Substitutions in a nanobody against an AP2-like integrase domain

A tryptophan, with its broad aromatic ring, sat on a strand of the target at the site examined here. Nearby, a helix presented an arginine, a tyrosine and a glutamate, and a loop supplied another glutamate. The target was the AP2-like integrase N-terminal domain-containing protein of Pseudoflavonifractor sp. An85, and the binder was a nanobody. All structures and binding outcomes below were predicted, with no affinity measurements behind them.

Target sequence: MAVMDGEGSVTWITVEYDIGNREWEARCEGRAFRYPLDRCASESTAARKALRERYHSEGLRVKVDRLESHKHHGRDLWDFKARFHVR

Starting nanobody: QVQLQESGGGLVQAGGSLRLSCAASGTISSIFRMGWYRQAPGKEREFVATIFSNGGTYYADSVKGRFTISRDNAKNTVYLQMNSLKPEDTAVYYCAVLVDLNGRGNRADEYWGQGTQVTVSS

Predicted structure:
């Protein structure tokens, strides 16, 4: 649930590393984005890019204020909780 | 498993008003945000307005001051009040909702309505 408390909104991004394609796949608010490993060095970078790109596709700009992550055991899969605001 | 029912479109003279409604039903744990988009013939679909679950709203520059988005949380319904309509507002208007199907807030899916035609004559 995206929640605003007067300082910003909260949303979630799931990032998975696709070993076969050497890409990150980041899913944000119903859409998926792919970033090659050589142009995106980390799961957290992929999460930030996906959140920005998700909103940029609608003509909105966002500032990511905070990311918290959780890595799933035995998988190249992370859940991110993001605090952000629309500019 | 989520159905969107849009209504309120039609033909109106420039300067007039219309109110669009979109009701979401089905298996819904929560809705992250709801919004309106539009597509005129020969153009790409464009953002119109969105409303977050806590009531925060955002608008495309072309509609600011003329359109108002609102929601009724008890009915899972989003509205678009369109005032001072112009011929360039003519388009098919689509409702979209972002739904959390698993109830844990870590995955959301996007659902779209089939659209409602708004035609503004000069």
């Amino acid at each position: 649930m995206a929640v605003m408390d007067g300082e910003g909104s909260v949303t979630w991004i799931t990032v998975e590393y696709d070993i076969g394609n050497r890409e990150w796949e980041a899913r944000c608010e119903g859409r998926a984005f792919r970033y090659p490993l050589d142009r995106c060095a980390s799961e957290s970078t992929a999460a930030r890019k996906a959140l920005r790109e998700r909103y940029h596709s609608e003509g909105l700009r966002v500032k990511v204020d905070r990311l918290e992550s959780h890595k799933h055991h035995g998988r190249d899969l992370w859940d991110f909780k993001a605090r952000f605001h629309v500019r | 498993q989520v159905q969107l029912q849009e209504s309120g479109g039609g033909l109106v003279q420039a300067g007039g008003s219309l109110r669009l409604s979109c009701a979401a039903s089905g298996t819904i744990s929560s809705i992250f945000r709801m919004g309106w988009y539009r597509q005129a013939p020969g153009k790409e679909r464009e953002f119109v307005a969105t409303i977050f679950s806590n009531g925060g709203t955002y608008y495309a520059d072309s509609v600011k001051g003329r359109f108002t988005i609102s929601r009724d949380n008890a009915k899972n319904t989003v509205y678009l009040q369109m005032n001072s309509l112009k011929p360039e507002d003519t388009a098919v208007y689509y409702c979209a909702v972002l739904v959390d199907l698993n109830g844990r807030g870590n995955r959301a899916d996007e659902y779209w309505g089939q659209g409602t035609q708004v035609t503004v004559s000069s």

Numbering runs sequentially along each chain, without an antibody numbering scheme. In the starting model, binder F32 in CDR1 lay against the tryptophan, target W12. Binder R33 formed salt bridges with target E29 and E58 and hydrogen-bonded to target Y55, while framework residues Y37 and F47 also met target E58. Each trial altered the current lead, initially this design, and was compared with it.

Trial 1 made F52H/Y58A in CDR2. Binder F52 had rested on target A2 and Y55, and binder Y58 on target V86. Predicted affinity improved, and the variant became the current lead. In a shifted pose, H52 hydrogen-bonded to target S9 and Y55 and also lay against F84, while A58 still reached V86. Binder N54 gained contacts with target S9 and V10, although binder E110 lost a salt bridge to target R31. The changes may have let CDR2 settle closer to the strand, but neither could be credited alone.

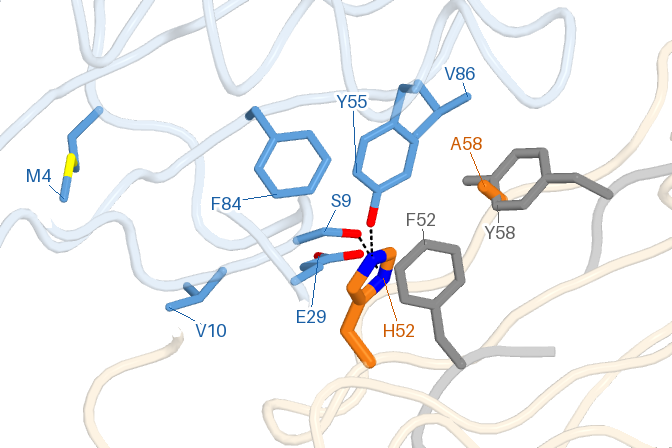
F52H/Y58A near target S9, Y55, F84 and V86, with old side chains in gray, new ones in orange and target residues in blue. Dashes in these pictures mark polar contacts in a single prediction; the discussion ignores those that don't recur across predictions.

Trial 2 made L98S in CDR3, where the leucine had lain against target E29. The variant was predicted to perform far worse than the current lead and was dropped. No reliable pose emerged. Serine offers much less surface than leucine, which may have mattered in this particular arrangement of the loops.

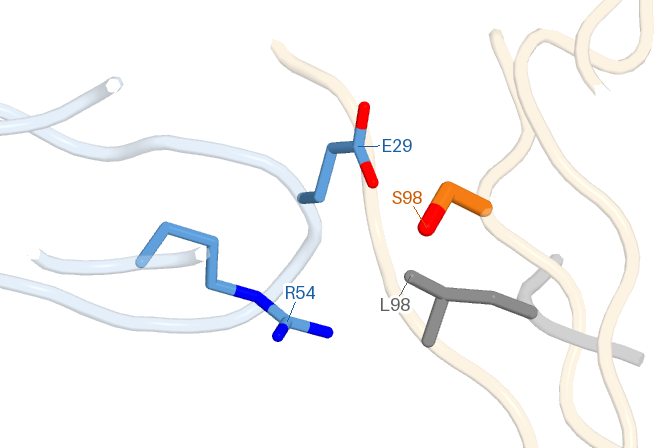
L98S with target E29 and R54.

Trial 3 made N54R/G56A in CDR2. Binder N54 had hydrogen-bonded to the backbone of target G8 and V10, and binder G56 had grazed G8 and S9. The variant looked like a much worse binder in the prediction, and its placement was uncertain. A long arginine may have fitted poorly where a short amide met the backbone, or alanine may have strained the loop.

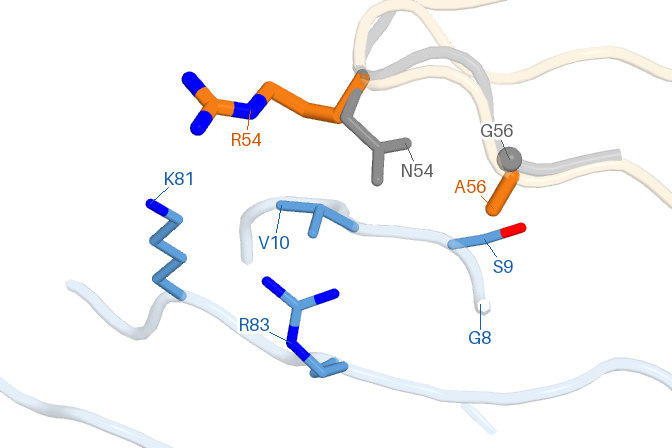
N54R/G56A laid onto the earlier pose, near target G8, S9 and V10.

Trial 4 made S53G, removing a CDR2 side chain that had only brushed target W12. Predicted affinity was maintained, and the lead stood. The glycine made no persistent contact, so the serine had apparently contributed little.

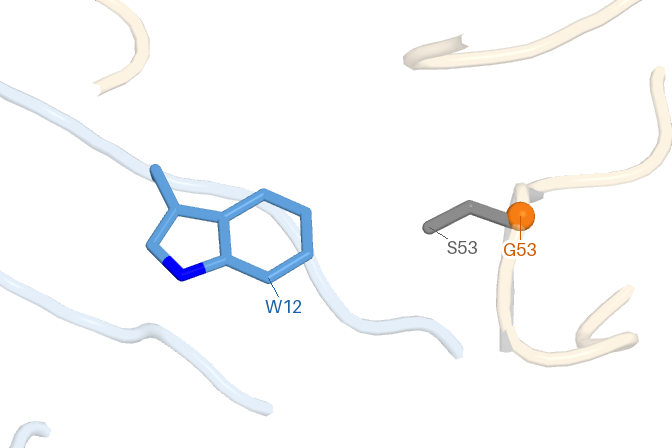
S53G beside target W12.

Trial 5 made E110Q in CDR3, where the glutamate no longer had a stable partner on the target. The modelled variant performed far worse than the current lead and could not be placed with confidence. Direct contacts did not explain the loss.

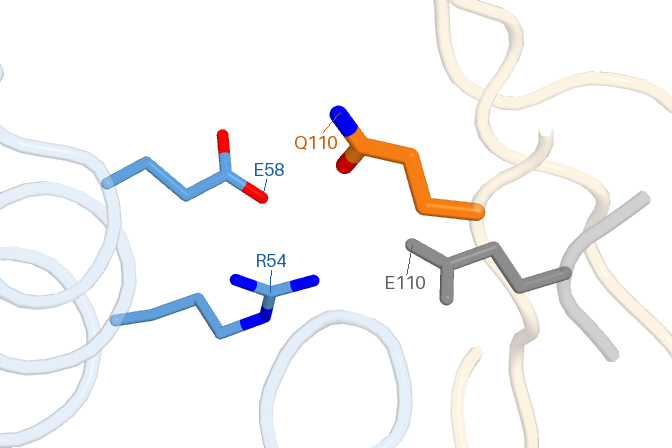
E110Q with target R54 and E58.

Trial 6 made H52F/L98S/G105F/E110Q. Binder H52 had contacted target S9, Y55 and F84, and L98 had lain on target E29. Binder G105 had skimmed target residues 27 to 30, while E110 lacked a steady contact. The variant looked like a better binder in the prediction and became the current lead.

The pose moved again. The restored F52 lay among target S9, Y55, F84 and V86, a largely nonpolar patch suited to its ring. S98 hydrogen-bonded to target E29, F105 reached target R75 and L77, and Q110 hydrogen-bonded to target R54. Binder N54 gave up its contacts with S9 and V10. Both L98S and E110Q had been strongly unfavorable alone, so their effects evidently depended on the surrounding residues and perhaps the pose. The gain belonged to the set as a whole.

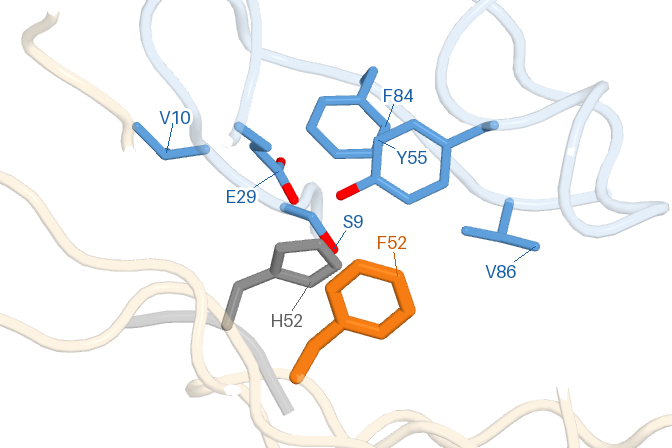
H52F among target S9, Y55, F84 and V86.

Trial 7 made F32Y in CDR1, where the phenylalanine now covered target V10, T11 and W12. Predicted affinity worsened, and F32 stayed. The tyrosine hydrogen-bonded to T11 and touched target E29 but left V10 and W12, and binder A108 lost contact with E29. The added hydroxyl probably drew the ring away from nonpolar surface, a cost the new hydrogen bond did not repay.

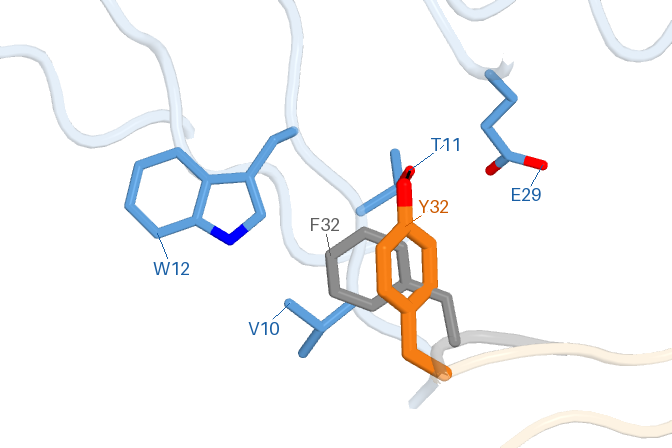
F32Y with target V10, T11, W12 and E29.

Trial 8 made R33G/G55S/S98A/D100S. Binder R33 had bridged target E29 and E58 and bonded to Y55, and S98 had bonded to E29. Binder G55 had no lasting contact, and D100 barely reached target W12. The variant was predicted to perform far worse than the current lead and gave no dependable pose. Stripping away the partners of the target's glutamates was a plausible cause, though no single substitution was isolated.

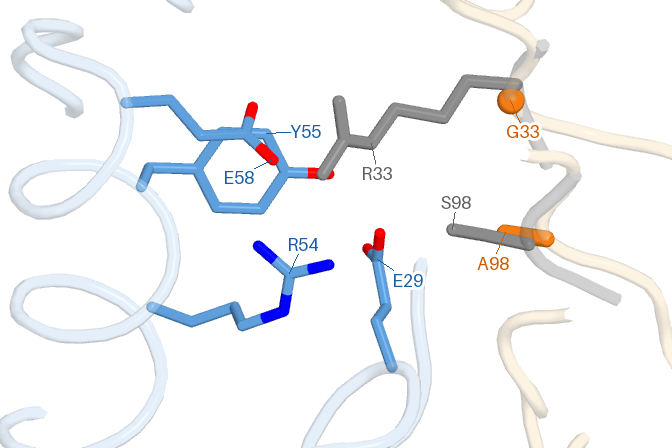
R33G and S98A laid onto the earlier pose, with target E29, R54, Y55 and E58.

Trial 9 made T50F/N54Y in CDR2. Binder T50 had lightly touched target L60, and binder N54 had hydrogen-bonded to the backbone of target G8. The modelled variant looked like a much worse binder, with no convincing placement. Either aromatic ring may have crowded the interface. As in trial 3, a bulky replacement for N54 accompanied a large loss, but again it had not come alone.

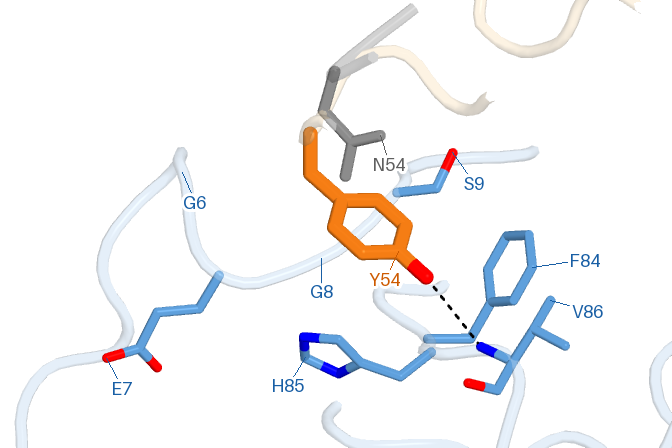
N54Y near target E7, G8, S9 and F84.

Trial 10 made F105H in CDR3, where the phenylalanine had rested on target R75 and L77. Predicted affinity was about the same, and the lead was kept. The histidine only grazed target T14 and D79, suggesting that the earlier ring contacts were dispensable.

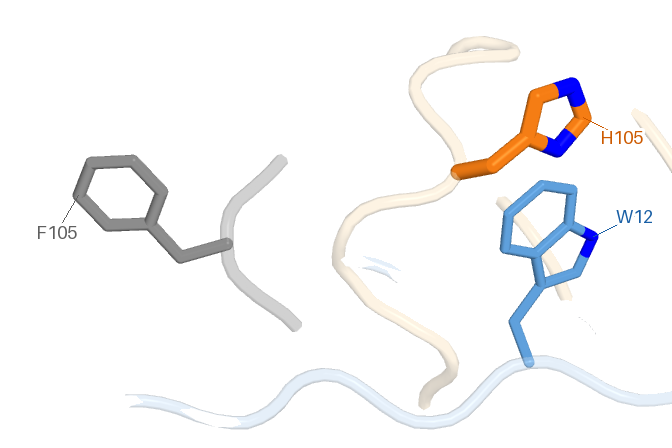
F105H with target W12, the old binder laid onto the new pose.

Trial 11 made F32L/A108K. Binder F32 had covered target V10, T11 and W12, and A108 in CDR3 had touched target W12 and E29. The variant was predicted to perform on par with the current lead and was not adopted. L32 kept V10 and T11, while K108 found no steady partner. Binder D100 gained a hydrogen bond to W12 and D109 one to the E29 backbone, but Q110 lost its bond to target R54. Rearrangement of CDR3 may have offset the lost contacts.

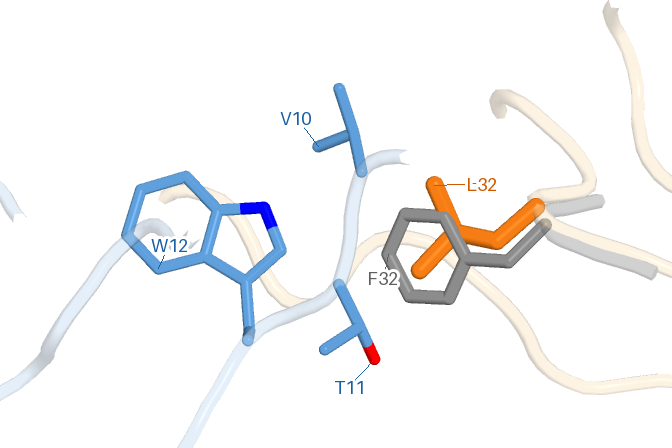
F32L with target V10, T11 and W12.

Trial 12 made F32Y/S98K/D100Y/Q110Y. Binder F32 had lain on the target strand, with D100 just touching W12, while S98 and Q110 had hydrogen-bonded to target E29 and R54, respectively. The variant looked like a far worse binder in the prediction, and no trustworthy pose was found. F32Y had already been unfavorable alone, and the larger CDR3 side chains may have added crowding.

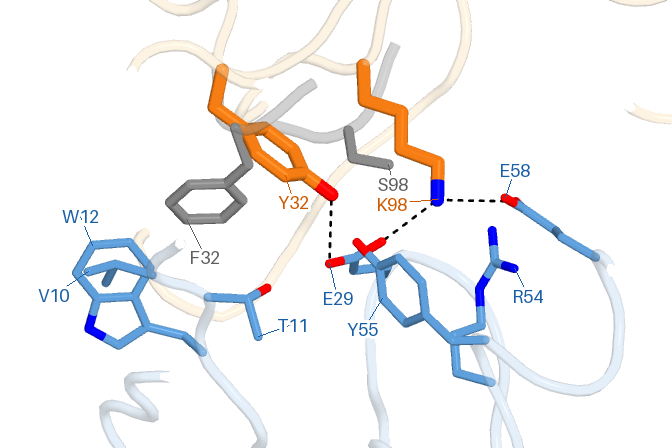
F32Y and S98K with target V10, T11, W12 and E29.

Trial 13 made V99A at a CDR3 position with no consistent target contact. Predicted affinity improved, and the variant became the current lead. The alanine made no steady contact either, but binder N106 moved from target R27 onto W12 and D79, while binder R107 left W12. The benefit was probably indirect, with the smaller side chain allowing the loop to settle differently.

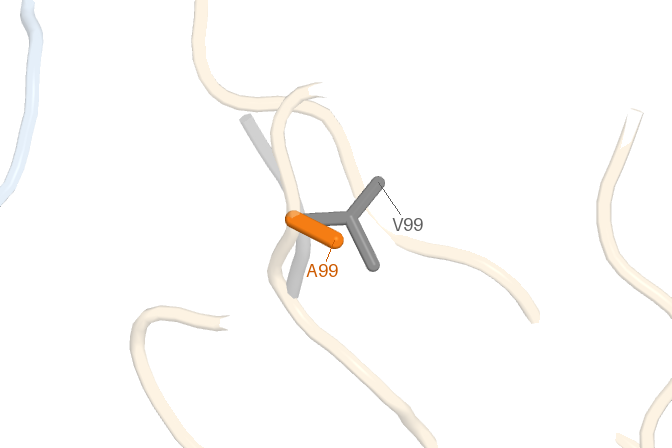
V99A, with no target residue close enough to be drawn.

Trial 14 made A58L in CDR2, where the alanine had touched target L60. The variant was predicted to perform worse than the current lead and was set aside. The leucine reached both L60 and V86, and binder R107 and A108 gained contacts, but N106 left target W12 and D79. The extra bulk may have nudged the nanobody enough to disturb CDR3.

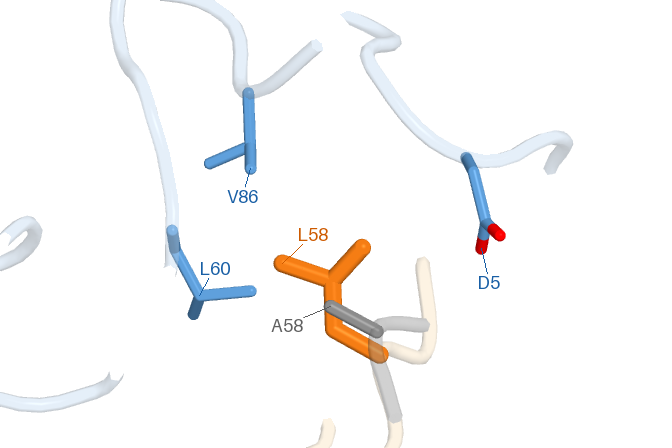
A58L with target D5, L60 and V86.

Trial 15 made R33K/G55A. Binder R33 had paired with target E29 and E58 and both bonded to and lain against Y55, whereas binder G55 had no regular contact. The modelled variant looked like a worse binder, and the lead stood. K33 kept the E29 salt bridge and the Y55 hydrogen bond but lost E58 and the packing on Y55. CDR3 rearranged as in trial 14. Lysine's compact amino group probably could not span the glutamates as arginine's broad guanidinium had, although G55A may also have contributed.

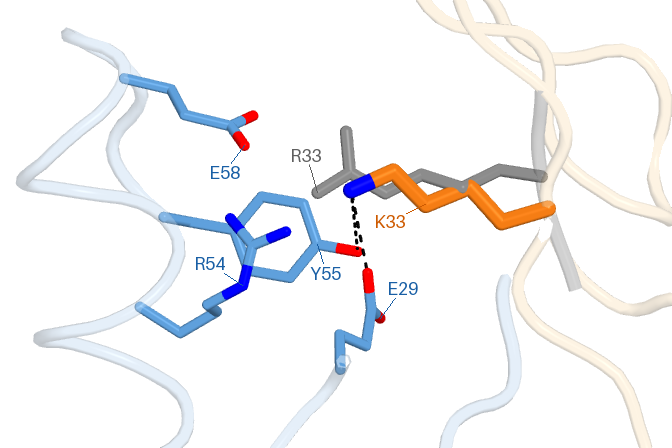
R33K with target E29, R54, Y55 and E58.

Trial 16 made R33L alone, replacing the same arginine between target E29, Y55 and E58. Predicted affinity worsened sharply, and the pose became unreliable. Leucine can supply neither a charge nor a side-chain hydrogen bond, so it presumably left the glutamates without their partner. This isolated change supported the importance of R33.

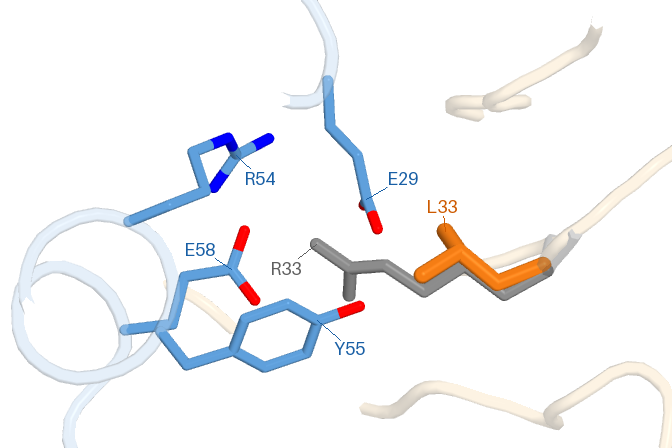
R33L laid onto the earlier pose, with target E29, R54, Y55 and E58.

Trial 17 made T57R/S98V. Binder T57 in CDR2 had no steady contact, and S98 had hydrogen-bonded to target E29. The variant was predicted to perform better than the current lead and replaced it. R57 found no steady partner, while V98 lay against E29 without the hydrogen bond. Valine may have filled that space well, or the arginine's charge may have helped at a distance; the trial did not separate them.

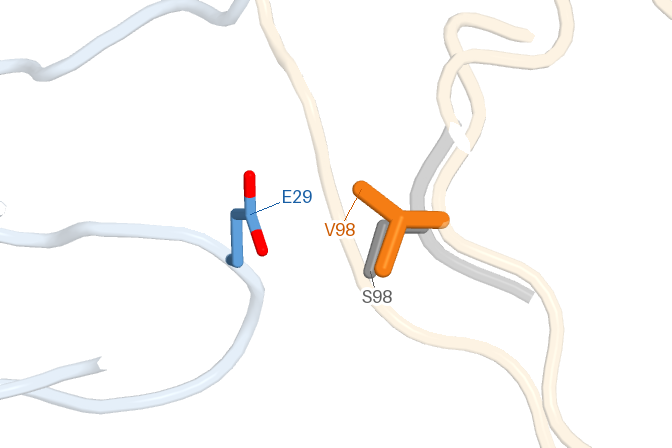
S98V beside target E29.

This variant was the best overall, predicted to bind far better than the start and modelled with a confident interface. Its net substitutions were T57R/Y58A/L98V/V99A/G105F/E110Q.

Final nanobody: QVQLQESGGGLVQAGGSLRLSCAASGTISSIFRMGWYRQAPGKEREFVATIFSNGGRAYADSVKGRFTISRDNAKNTVYLQMNSLKPEDTAVYYCAVVADLNGRFNRADQYWGQGTQVTVSS

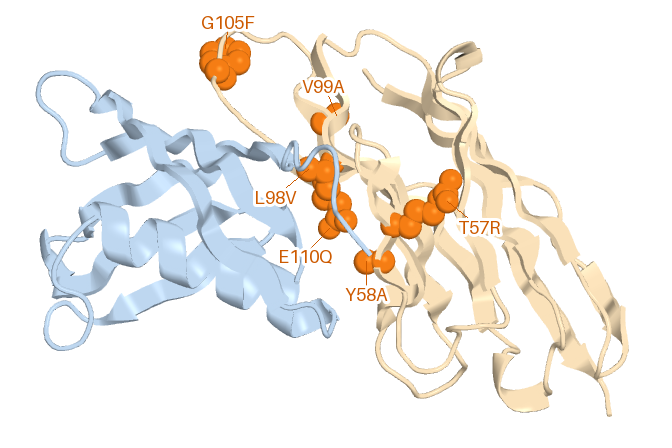
The final complex, with the target in pale blue, the binder in pale orange and side chains that differ from the start as orange spheres.

For this target, the predictions favored above all an arginine at binder position 33, joining target E29, E58 and Y55 despite the like charge of nearby target R54. Framework Y37 and F47, never varied, supported it at target E58 and L60. The favored design placed phenylalanine at 32 over target V10, T11 and W12, and phenylalanine at 52 against target Y55, F84 and V86. It also kept a short amide at 54 for the backbone of target E7 and G8, and small alanines at 58 and 99. In CDR3, V98 lay on target E29, N106 and A108 met W12, and Q110 bonded to R54, although preferences at 98 and 110 depended on context. Positions 53 and 105 tolerated the changes tried. The predictions argued against replacing R33, adding a hydroxyl at 32 or placing leucine at 58, and, less certainly, against bulky side chains at 50 and 54.